A tryptophan, bearing the largest of all side chains, stands out on one helix of the target, a DUF5753 domain-containing protein from Cryptosporangium. The site spans helices, strands and loops, and the binder is a two-helix minibinder of 67 residues. All structures and outcomes here are computed predictions, not laboratory measurements.

Target sequence: MALARESKERAWWQGYDIDATYRTLIGLESAATAISDYQPFSLPGLLQTPDYARAVLRGMGEKRTEPEIEEQVSLRMARQQILDRDDPPYLSFIIDEAATRRLIGGREVMVRQLGTVLAVAERPNVSVQVIDYEAGAHPALPGNFGIVEIEDSAASGIVFVEGHQGDFYLEGAADLKRYRRIFDQLRSIALSPNKSLEFVAAVRDQIRTPEVH

Starting binder: MSEKRLKRLRKAEEMLEELLKEKQAIAEEARESGDREGLKKAAKAIRMLRRLLKMVRERIEKIREES

Co-folded model of the target and the binder:
């Protein structure tokens, strides 16, 4: 039967990898015991406010209607329910200084967004660290990645990567071991958690009260 | 404990199975209509979803054996 084919075929296969990627990620994160997320350009999706997420999606320049943008914002917000789960995963975020400074959505949106990062970081299951510009080169210069672990042991997990060619997962043991090693290196290169929160708070204050004429 | 973890894994399995069926239907429609690019994308997604399903199912089985 091809009744849904023409109306759904364009929506399904043209944009489906993005939708499928988010739905896949939501499913895997719902079973997660730990999540590690490195973001060089924008703030991690699990930390985004709706206004920030909307600004990101609009800025990416893809053909999207406003209802499609709102659907993707809603999916991103639904993902965040894992933070309030009875047995939440341990969440480790490492973000680049650039992601704290880019005024996605403008100053007011960014001030609120950085405030949310600080608030979420107060949770005992959440760690936020910043790699400042003084750190120089590091192993994650090629780009973002996340690690979703679904076992208590280090034996099983997947790597999630967002890219211009589409999003993808790496599930092989060798890839998982490599990306875990990279993330551990980033933890040691980044500012400590306390210094990172001081950094984020200082950037938020600078955005709120700029010092230049 | 194990019961909560198993419930979460089965929910993840259900979501992945749904996505796999959707991609399989898309692949069949692309083949019928001669859409080579659509078939390529769907086939790639099917391979990824099968690998993810295998991982989730293996974990479910390990938990069941430990119970």
């Amino acid at each position: 039967m091809a009744l849904a084919r023409e109306s759904k075929e364009r929506a399904w296969w043209q944009g489906y990898d993005i939708d499928a990627t988010y739905r896949t990620l939501i499913g895997l994160e719902s079973a997660a015991t730990a999540i590690s997320d490195y973001q060089p350009f924008s703030l991690p999706g699990l930390l985004q406010t709706p206004d920030y997420a909307r600004a990101v999606l609009r800025g990416m320049g893809e053909k999207r209607t406003e209802p499609e943008i709102e659907e993707q914002v809603s999916l991103r917000m639904a993902r965040q329910q894992i933070l309030d789960r009875d047995d939440p995963p341990y969440l480790s975020f490492i973000i680049d200084e650039a992601a704290t400074r880019r005024l996605i959505g403008g100053r007011e949106v960014m001030v609120r967004q950085l405030g949310t990062v600080l608030a979420v970081a107060e949770r005992p299951n959440v760690s936020v660290q910043v790699i400042d510009y003084e750190a120089g080169a590091h192993p994650a210069l090629p780009g973002n990645f996340g690690i979703v672990e679904i076992e208590d042991s280090a034996a099983s997990g997947i790597v999630f990567v967002e890219g211009h060619q589409g999003d993808f997962y790496l599930e092989g043991a060798a890839d998982l071991k490599r990306y875990r090693r990279i993330f551990d290196q980033l933890r040691s290169i980044a500012l400590s958690p306390n210094k990172s929160l001081e950094f984020v708070a200082a950037v938020r204050d600078q955005i709120r009260t700029p010092e230049v004429h | 404990m194990s019961e909560k973890r198993l419930k979460r894994l089965r929910k993840a399995e259900e979501m992945l199975e749904e996505l796999l069926k959707e991609k399989q239907a898309i692949a069949e429609e692309a083949r019928e209509s001669g859409d080579r690019e659509g078939l390529k994308k769907a086939a790639k997604a099917i391979r990824m979803l099968r690998r993810l399903l295998k991982m989730v199912r293996e974990r479910i089985e390990k938990i069941r054996e430990e119970s």

Each variant makes replacements in the best design so far and is compared with it.

## Variant 1: position 19

What does L19I do in the binder's first helix? It is predicted to improve binding and is kept. The starting design cannot be placed reliably on the target, whereas I19 rests against target A20 and R23. The branched shape may suit that surface, though there are no earlier contacts to compare.

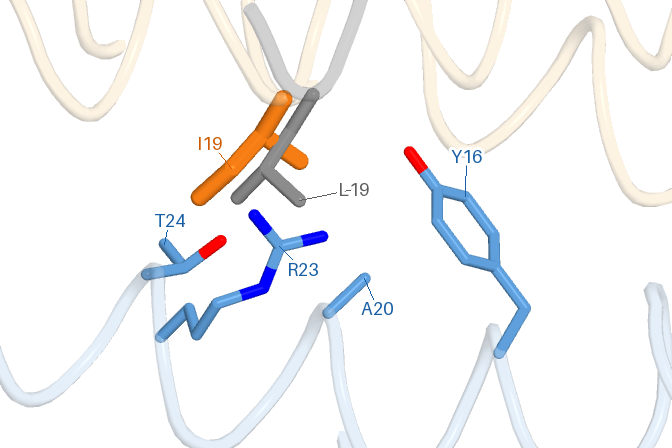
L19I beside target Y16, A20, R23 and T24, with the old side chain gray, the new one orange and target residues blue. Throughout, dashed lines are the polar contacts of just the one model drawn; the text counts only contacts that most of the models share.

## Variant 2: positions 4, 12, 15 and 56

How do first-helix K4R, A12L and M15Y fare with second-helix V56E? The variant ranks worse and is dropped. L12 gains packing, and Y15 hydrogen-bonds to the backbone of target R23, but position 4 loses its salt bridge to target D86. The binder shifts, and its M55 leaves target I150 and G157. Added bulk may be displacing the helices.

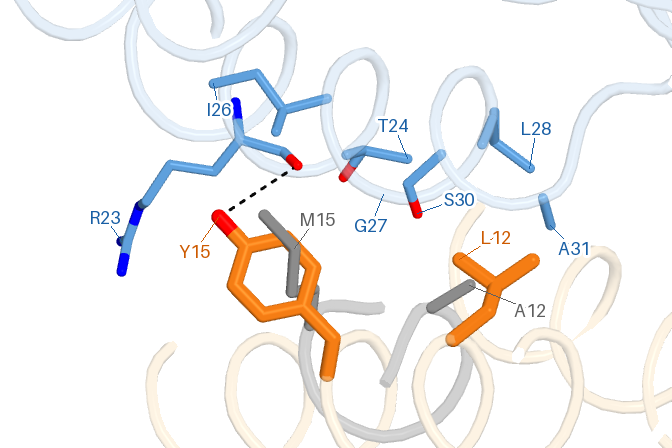
M15Y and A12L near target R23, G27, L28 and A31.

## Variant 3: position 8

What follows from R8Q in the first helix? It is predicted to impair binding, so R8 stays. The arginine touches target S30 and the similarly charged R85 and forms a salt bridge with D87. Glutamine leaves the binder without a reliable placement, perhaps because this design leans on that bridge.

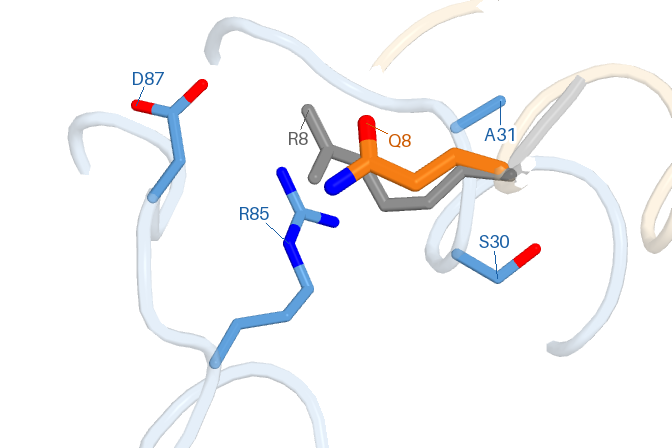
R8Q, overlaid on the earlier design's pose, with target S30, A31, R85 and D87.

## Variant 4: position 45

How does A45F in the second helix compare? It ranks better and carries forward. Alanine makes no consistent contact, while phenylalanine reaches target A20 and T21. The ring probably covers nonpolar surface that a methyl group leaves exposed.

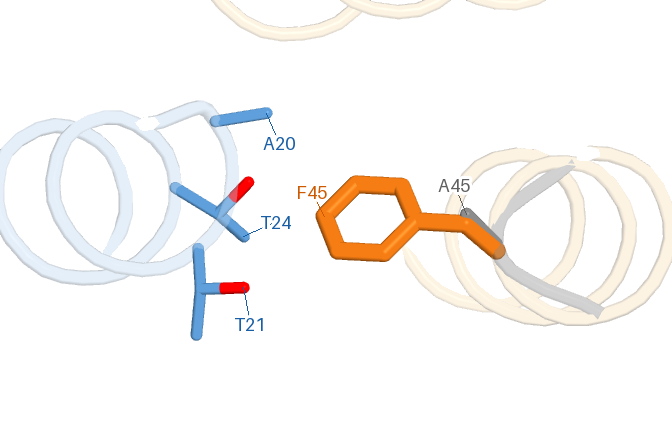
A45F by target A20, T21 and T24, with the old binder overlaid on the new pose.

## Variant 5: position 48

What about M48Y in the second helix? Predicted binding is essentially unchanged, and M48 remains. Methionine lies against target Y169 and E171; tyrosine lies against L170 and E171, hydrogen-bonding to the latter's backbone. Binder R51 loses its packing with target E171, so gains and losses may cancel.

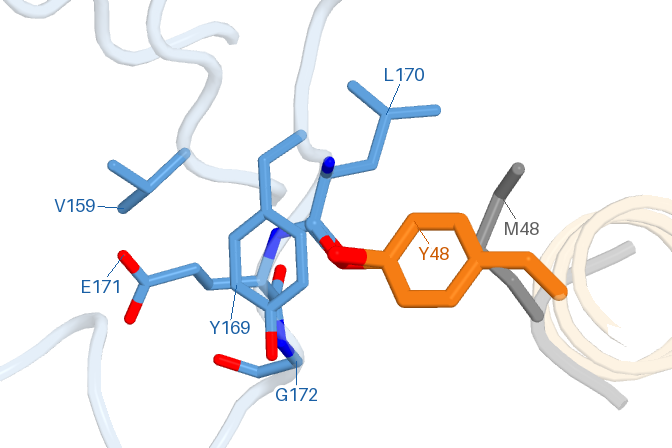
M48Y near target Y169, L170 and E171.

## Variant 6: positions 8 and 45

What happens with R8A and F45S, one in each helix? The pair ranks far worse and is discarded. A8 loses the salt bridge to target D87, S45 gives up target A20 and T21, and the binder moves. Shortening both side chains plausibly removes two supports at once.

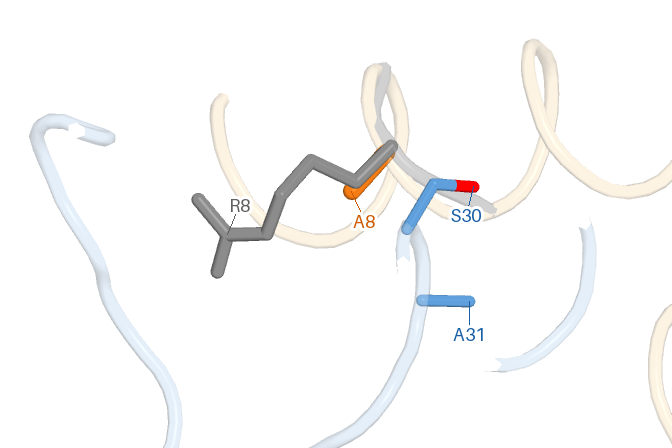
R8A by target S30 and A31, with the old binder overlaid on the new pose.

## Variant 7: positions 45 and 52

How does the second helix take F45V and L52K? They are predicted to impair binding greatly, and neither is kept. V45 only grazes target T24, abandoning A20 and T21. K52 retains leucine's contacts with target L28 and I158, adding backbone hydrogen bonds and a salt bridge to target E171. Losing the ring and placing a charge among hydrophobic residues may outweigh those additions.

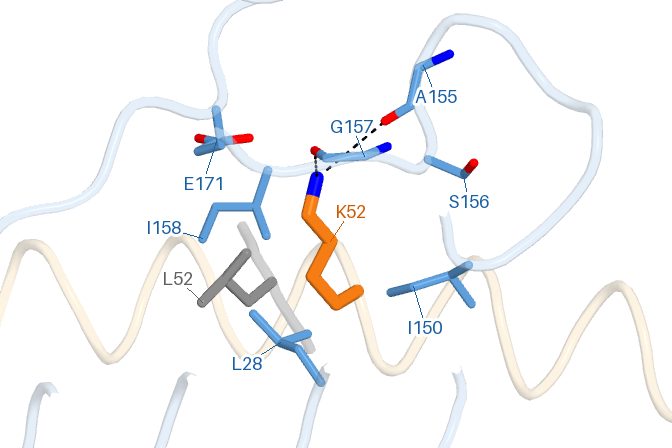
L52K among target L28, A155, G157, I158 and E171.

## Variant 8: positions 23, 48, 49 and 52

What if first-helix K23W joins second-helix M48R, L49F and L52Y? This variant ranks far worse and is set aside. Beforehand, M48 meets target Y169 and E171, L52 meets target L28 and I158, and the other two make little contact. Afterward no dependable pose emerges, so contacts cannot identify the cause.

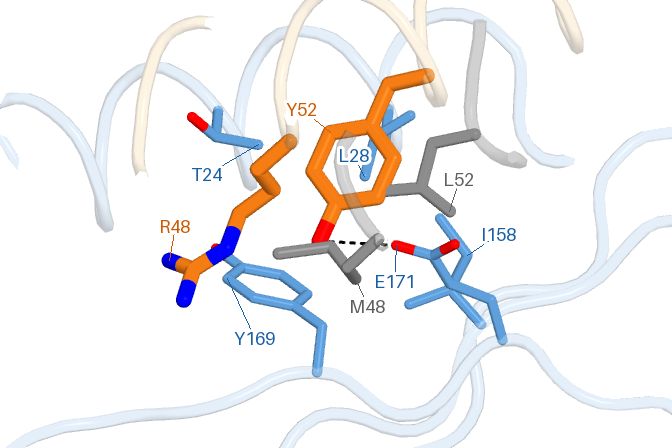
L52Y and M48R with target L28, I158, Y169 and E171.

## Variant 9: position 9

Where does first-helix L9Y leave the design? It ranks about level and is not adopted. Leucine skims target A31 and I150, while tyrosine presses against both and hydrogen-bonds to the I150 backbone. The contacts do not explain why this brings no gain.

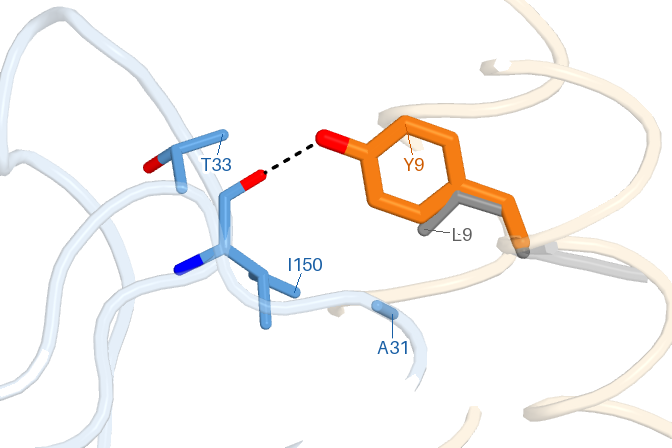
L9Y beside target A31, T33 and I150.

## Variant 10: positions 8, 18, 19 and 55

What comes of first-helix R8N, E18H and I19A with second-helix M55Y? The set is predicted to impair binding and is dropped. H18 gains contacts with target W13 and R23, but N8 lacks the bridge to target D87, A19 trades target R23 for A20, and Y55 loses target G157. The pose also shifts, making individual effects hard to separate.

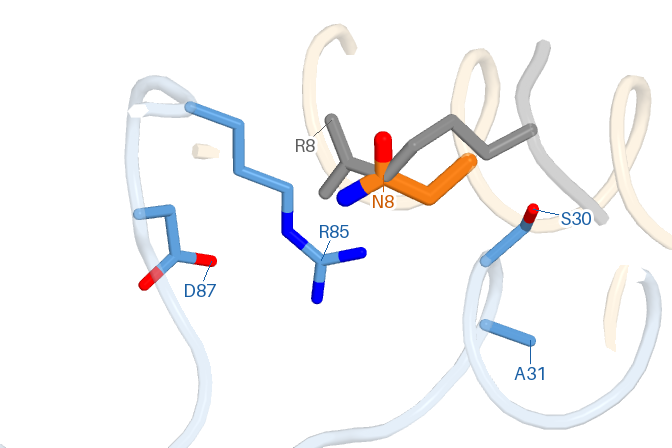
R8N near target S30, A31, R85 and D87.

## Variant 11: positions 5 and 12

How do R5K and A12K fare in the first helix? They rank far worse, and the best design so far stands. R5 and A12 touch the target only lightly, yet the variant has no trustworthy placement. A12 faces target G27, S30 and A31, where a long, charged lysine may not fit.

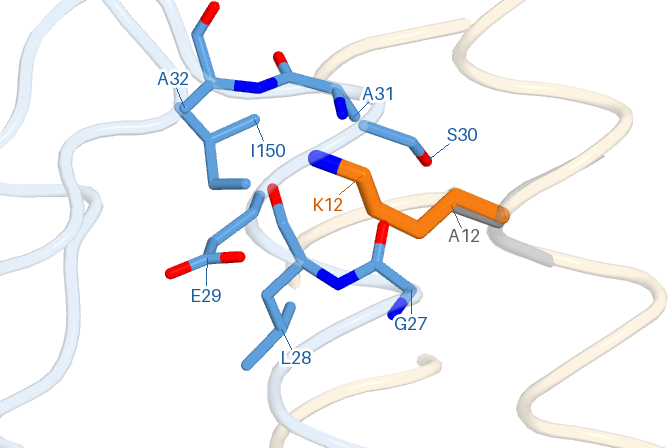
A12K, overlaid on the earlier design's pose, with target G27, S30 and A31.

## Variant 12: positions 19 and 43

What do I19V and A43E do, one in each helix? Predicted binding holds about steady, and neither carries forward. V19 preserves isoleucine's contact with target R23 and also meets A20, suggesting that a smaller branched residue can serve. Binder position 43 has no lasting target contact before or after.

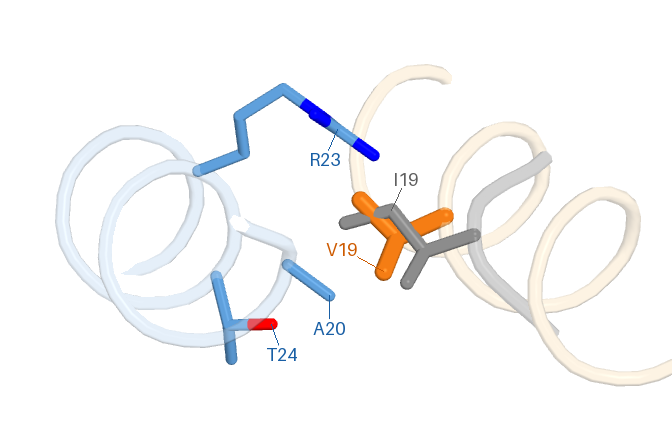
I19V beside target A20, R23 and T24.

## Variant 13: positions 1 and 22

What about M1Y in the opening loop with first-helix E22R? The variant ranks worse and is discarded. Position 1 makes no consistent contact either way. R22 gives up glutamate's salt bridge with target R23, the likelier cause. Binder M15 also leaves target W13, although binder K23 and I26 gain contacts with target D17.

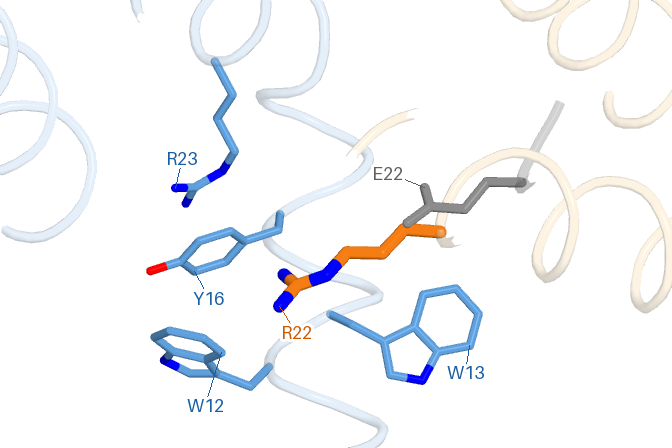
E22R near target W12, W13, Y16 and R23.

## Variant 14: positions 5 and 52

How does first-helix R5I combine with second-helix L52F? The pair is predicted to improve binding, and both are kept. Position 5 remains peripheral. F52 retains target L28 and I158 and adds T24 and Y169, while binder M55 gains target I158. The ring probably fills this largely hydrophobic patch more fully, though it is not tested alone.

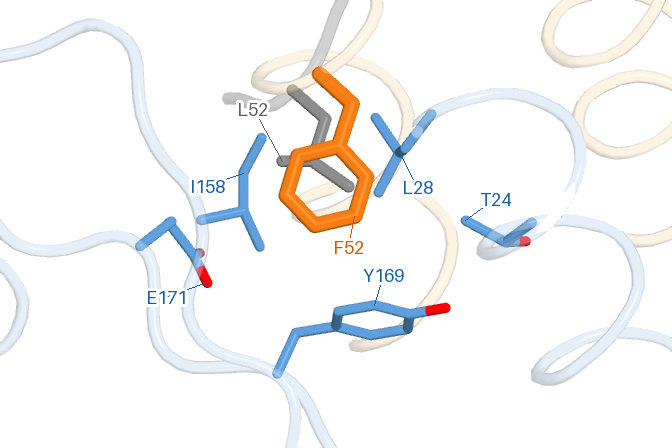
L52F among target T24, L28, I158 and Y169.

## Variant 15: position 59

What does R59E do in the second helix? It ranks worse, so R59 stays. Arginine lies along target I150 and E151 and hydrogen-bonds to the I150 backbone. Glutamate bonds to target S156 instead and brings negative charge close to E151, which probably repels it.

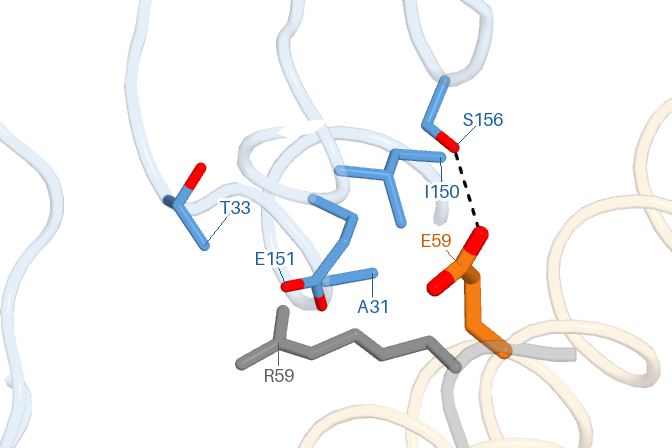
R59E beside target I150, E151 and S156.

## Variant 16: positions 4, 8, 56 and 63

What follows from first-helix K4N and R8N with second-helix V56I and I63V? The variant ranks better, and all four replacements carry forward. Salt bridges to target D86 and D87 disappear, but N8 touches target R85 without a like charge. I56 sits more snugly on target A31 than valine does, and position 63 still has no steady contact. Binder A12, L16 and F52 gain target S30, G27 and E171 respectively, though L16 leaves target T24. Closer packing and less repulsion may repay the lost bridges.

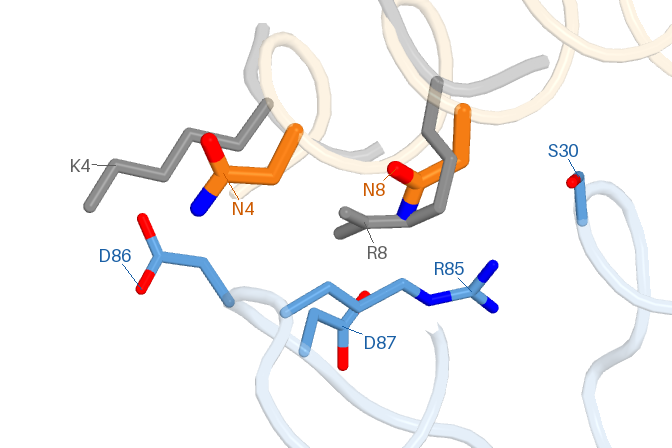
R8N and K4N near target S30, R85, D86 and D87.

## Variant 17: positions 18, 19, 29 and 59

How do first-helix E18Q, I19V and E29R fare with second-helix R59Y? They are predicted to impair binding and are not kept. R29 turns a like-charge encounter with target E9 into a salt bridge, and Y59 maintains packing with target I150 and E151. However, Q18 loses a faint contact, V19 trades target T24 for A20, and binder A12 and I56 lose target S30 and A31 respectively. That loosening may outweigh the new bridge.

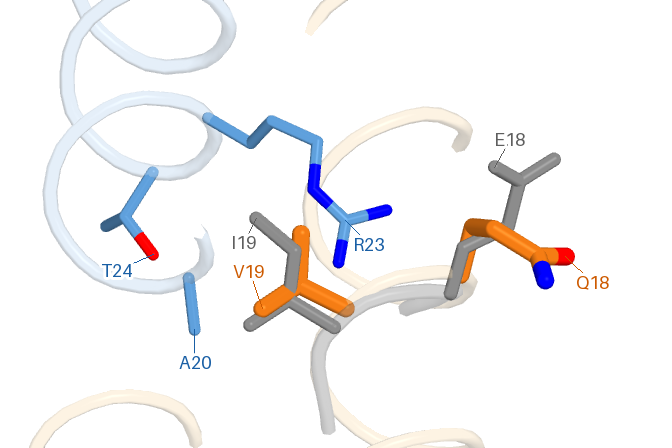
I19V and E18Q beside target A20, R23 and T24.

## The resulting design

Variant 16 is the overall best, carrying K4N, R5I, R8N, L19I, A45F, L52F, V56I and I63V. It ranks far better than the start, with a confidently predicted interface.

Final binder: MSENILKNLRKAEEMLEEILKEKQAIAEEARESGDREGLKKAAKFIRMLRRFLKMIRERIEKVREES

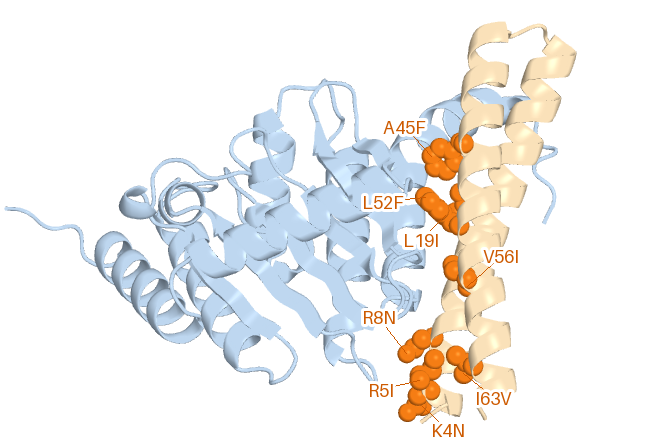
The final complex, with the target pale blue, the binder pale orange and side chains that differ from the start as orange spheres.

## What this target wants

The predictions favor hydrophobic packing from both binder helices. Single replacements support branched I19 against target R23 and aromatic F45 over target A20 and T21. Combined replacements suggest F52 among target T24, L28, I158 and Y169, and I56 against target A31.

Around this core, they favor acidic binder E22 opposite target R23 and basic binder R59 beside target E151. Binder position 8 depends on context: glutamine alone ranks worse than arginine, while asparagine appears in both a worse variant and the best one.

The predictions disfavor reversing the charge at binder position 59. With less certainty, because the replacements come in groups, they also disfavor reversing it at 22, enlarging A12, shrinking F45, or putting a charged or polar group at 52. An extra hydrogen bond or salt bridge does not reliably improve predicted binding, especially when existing packing is lost.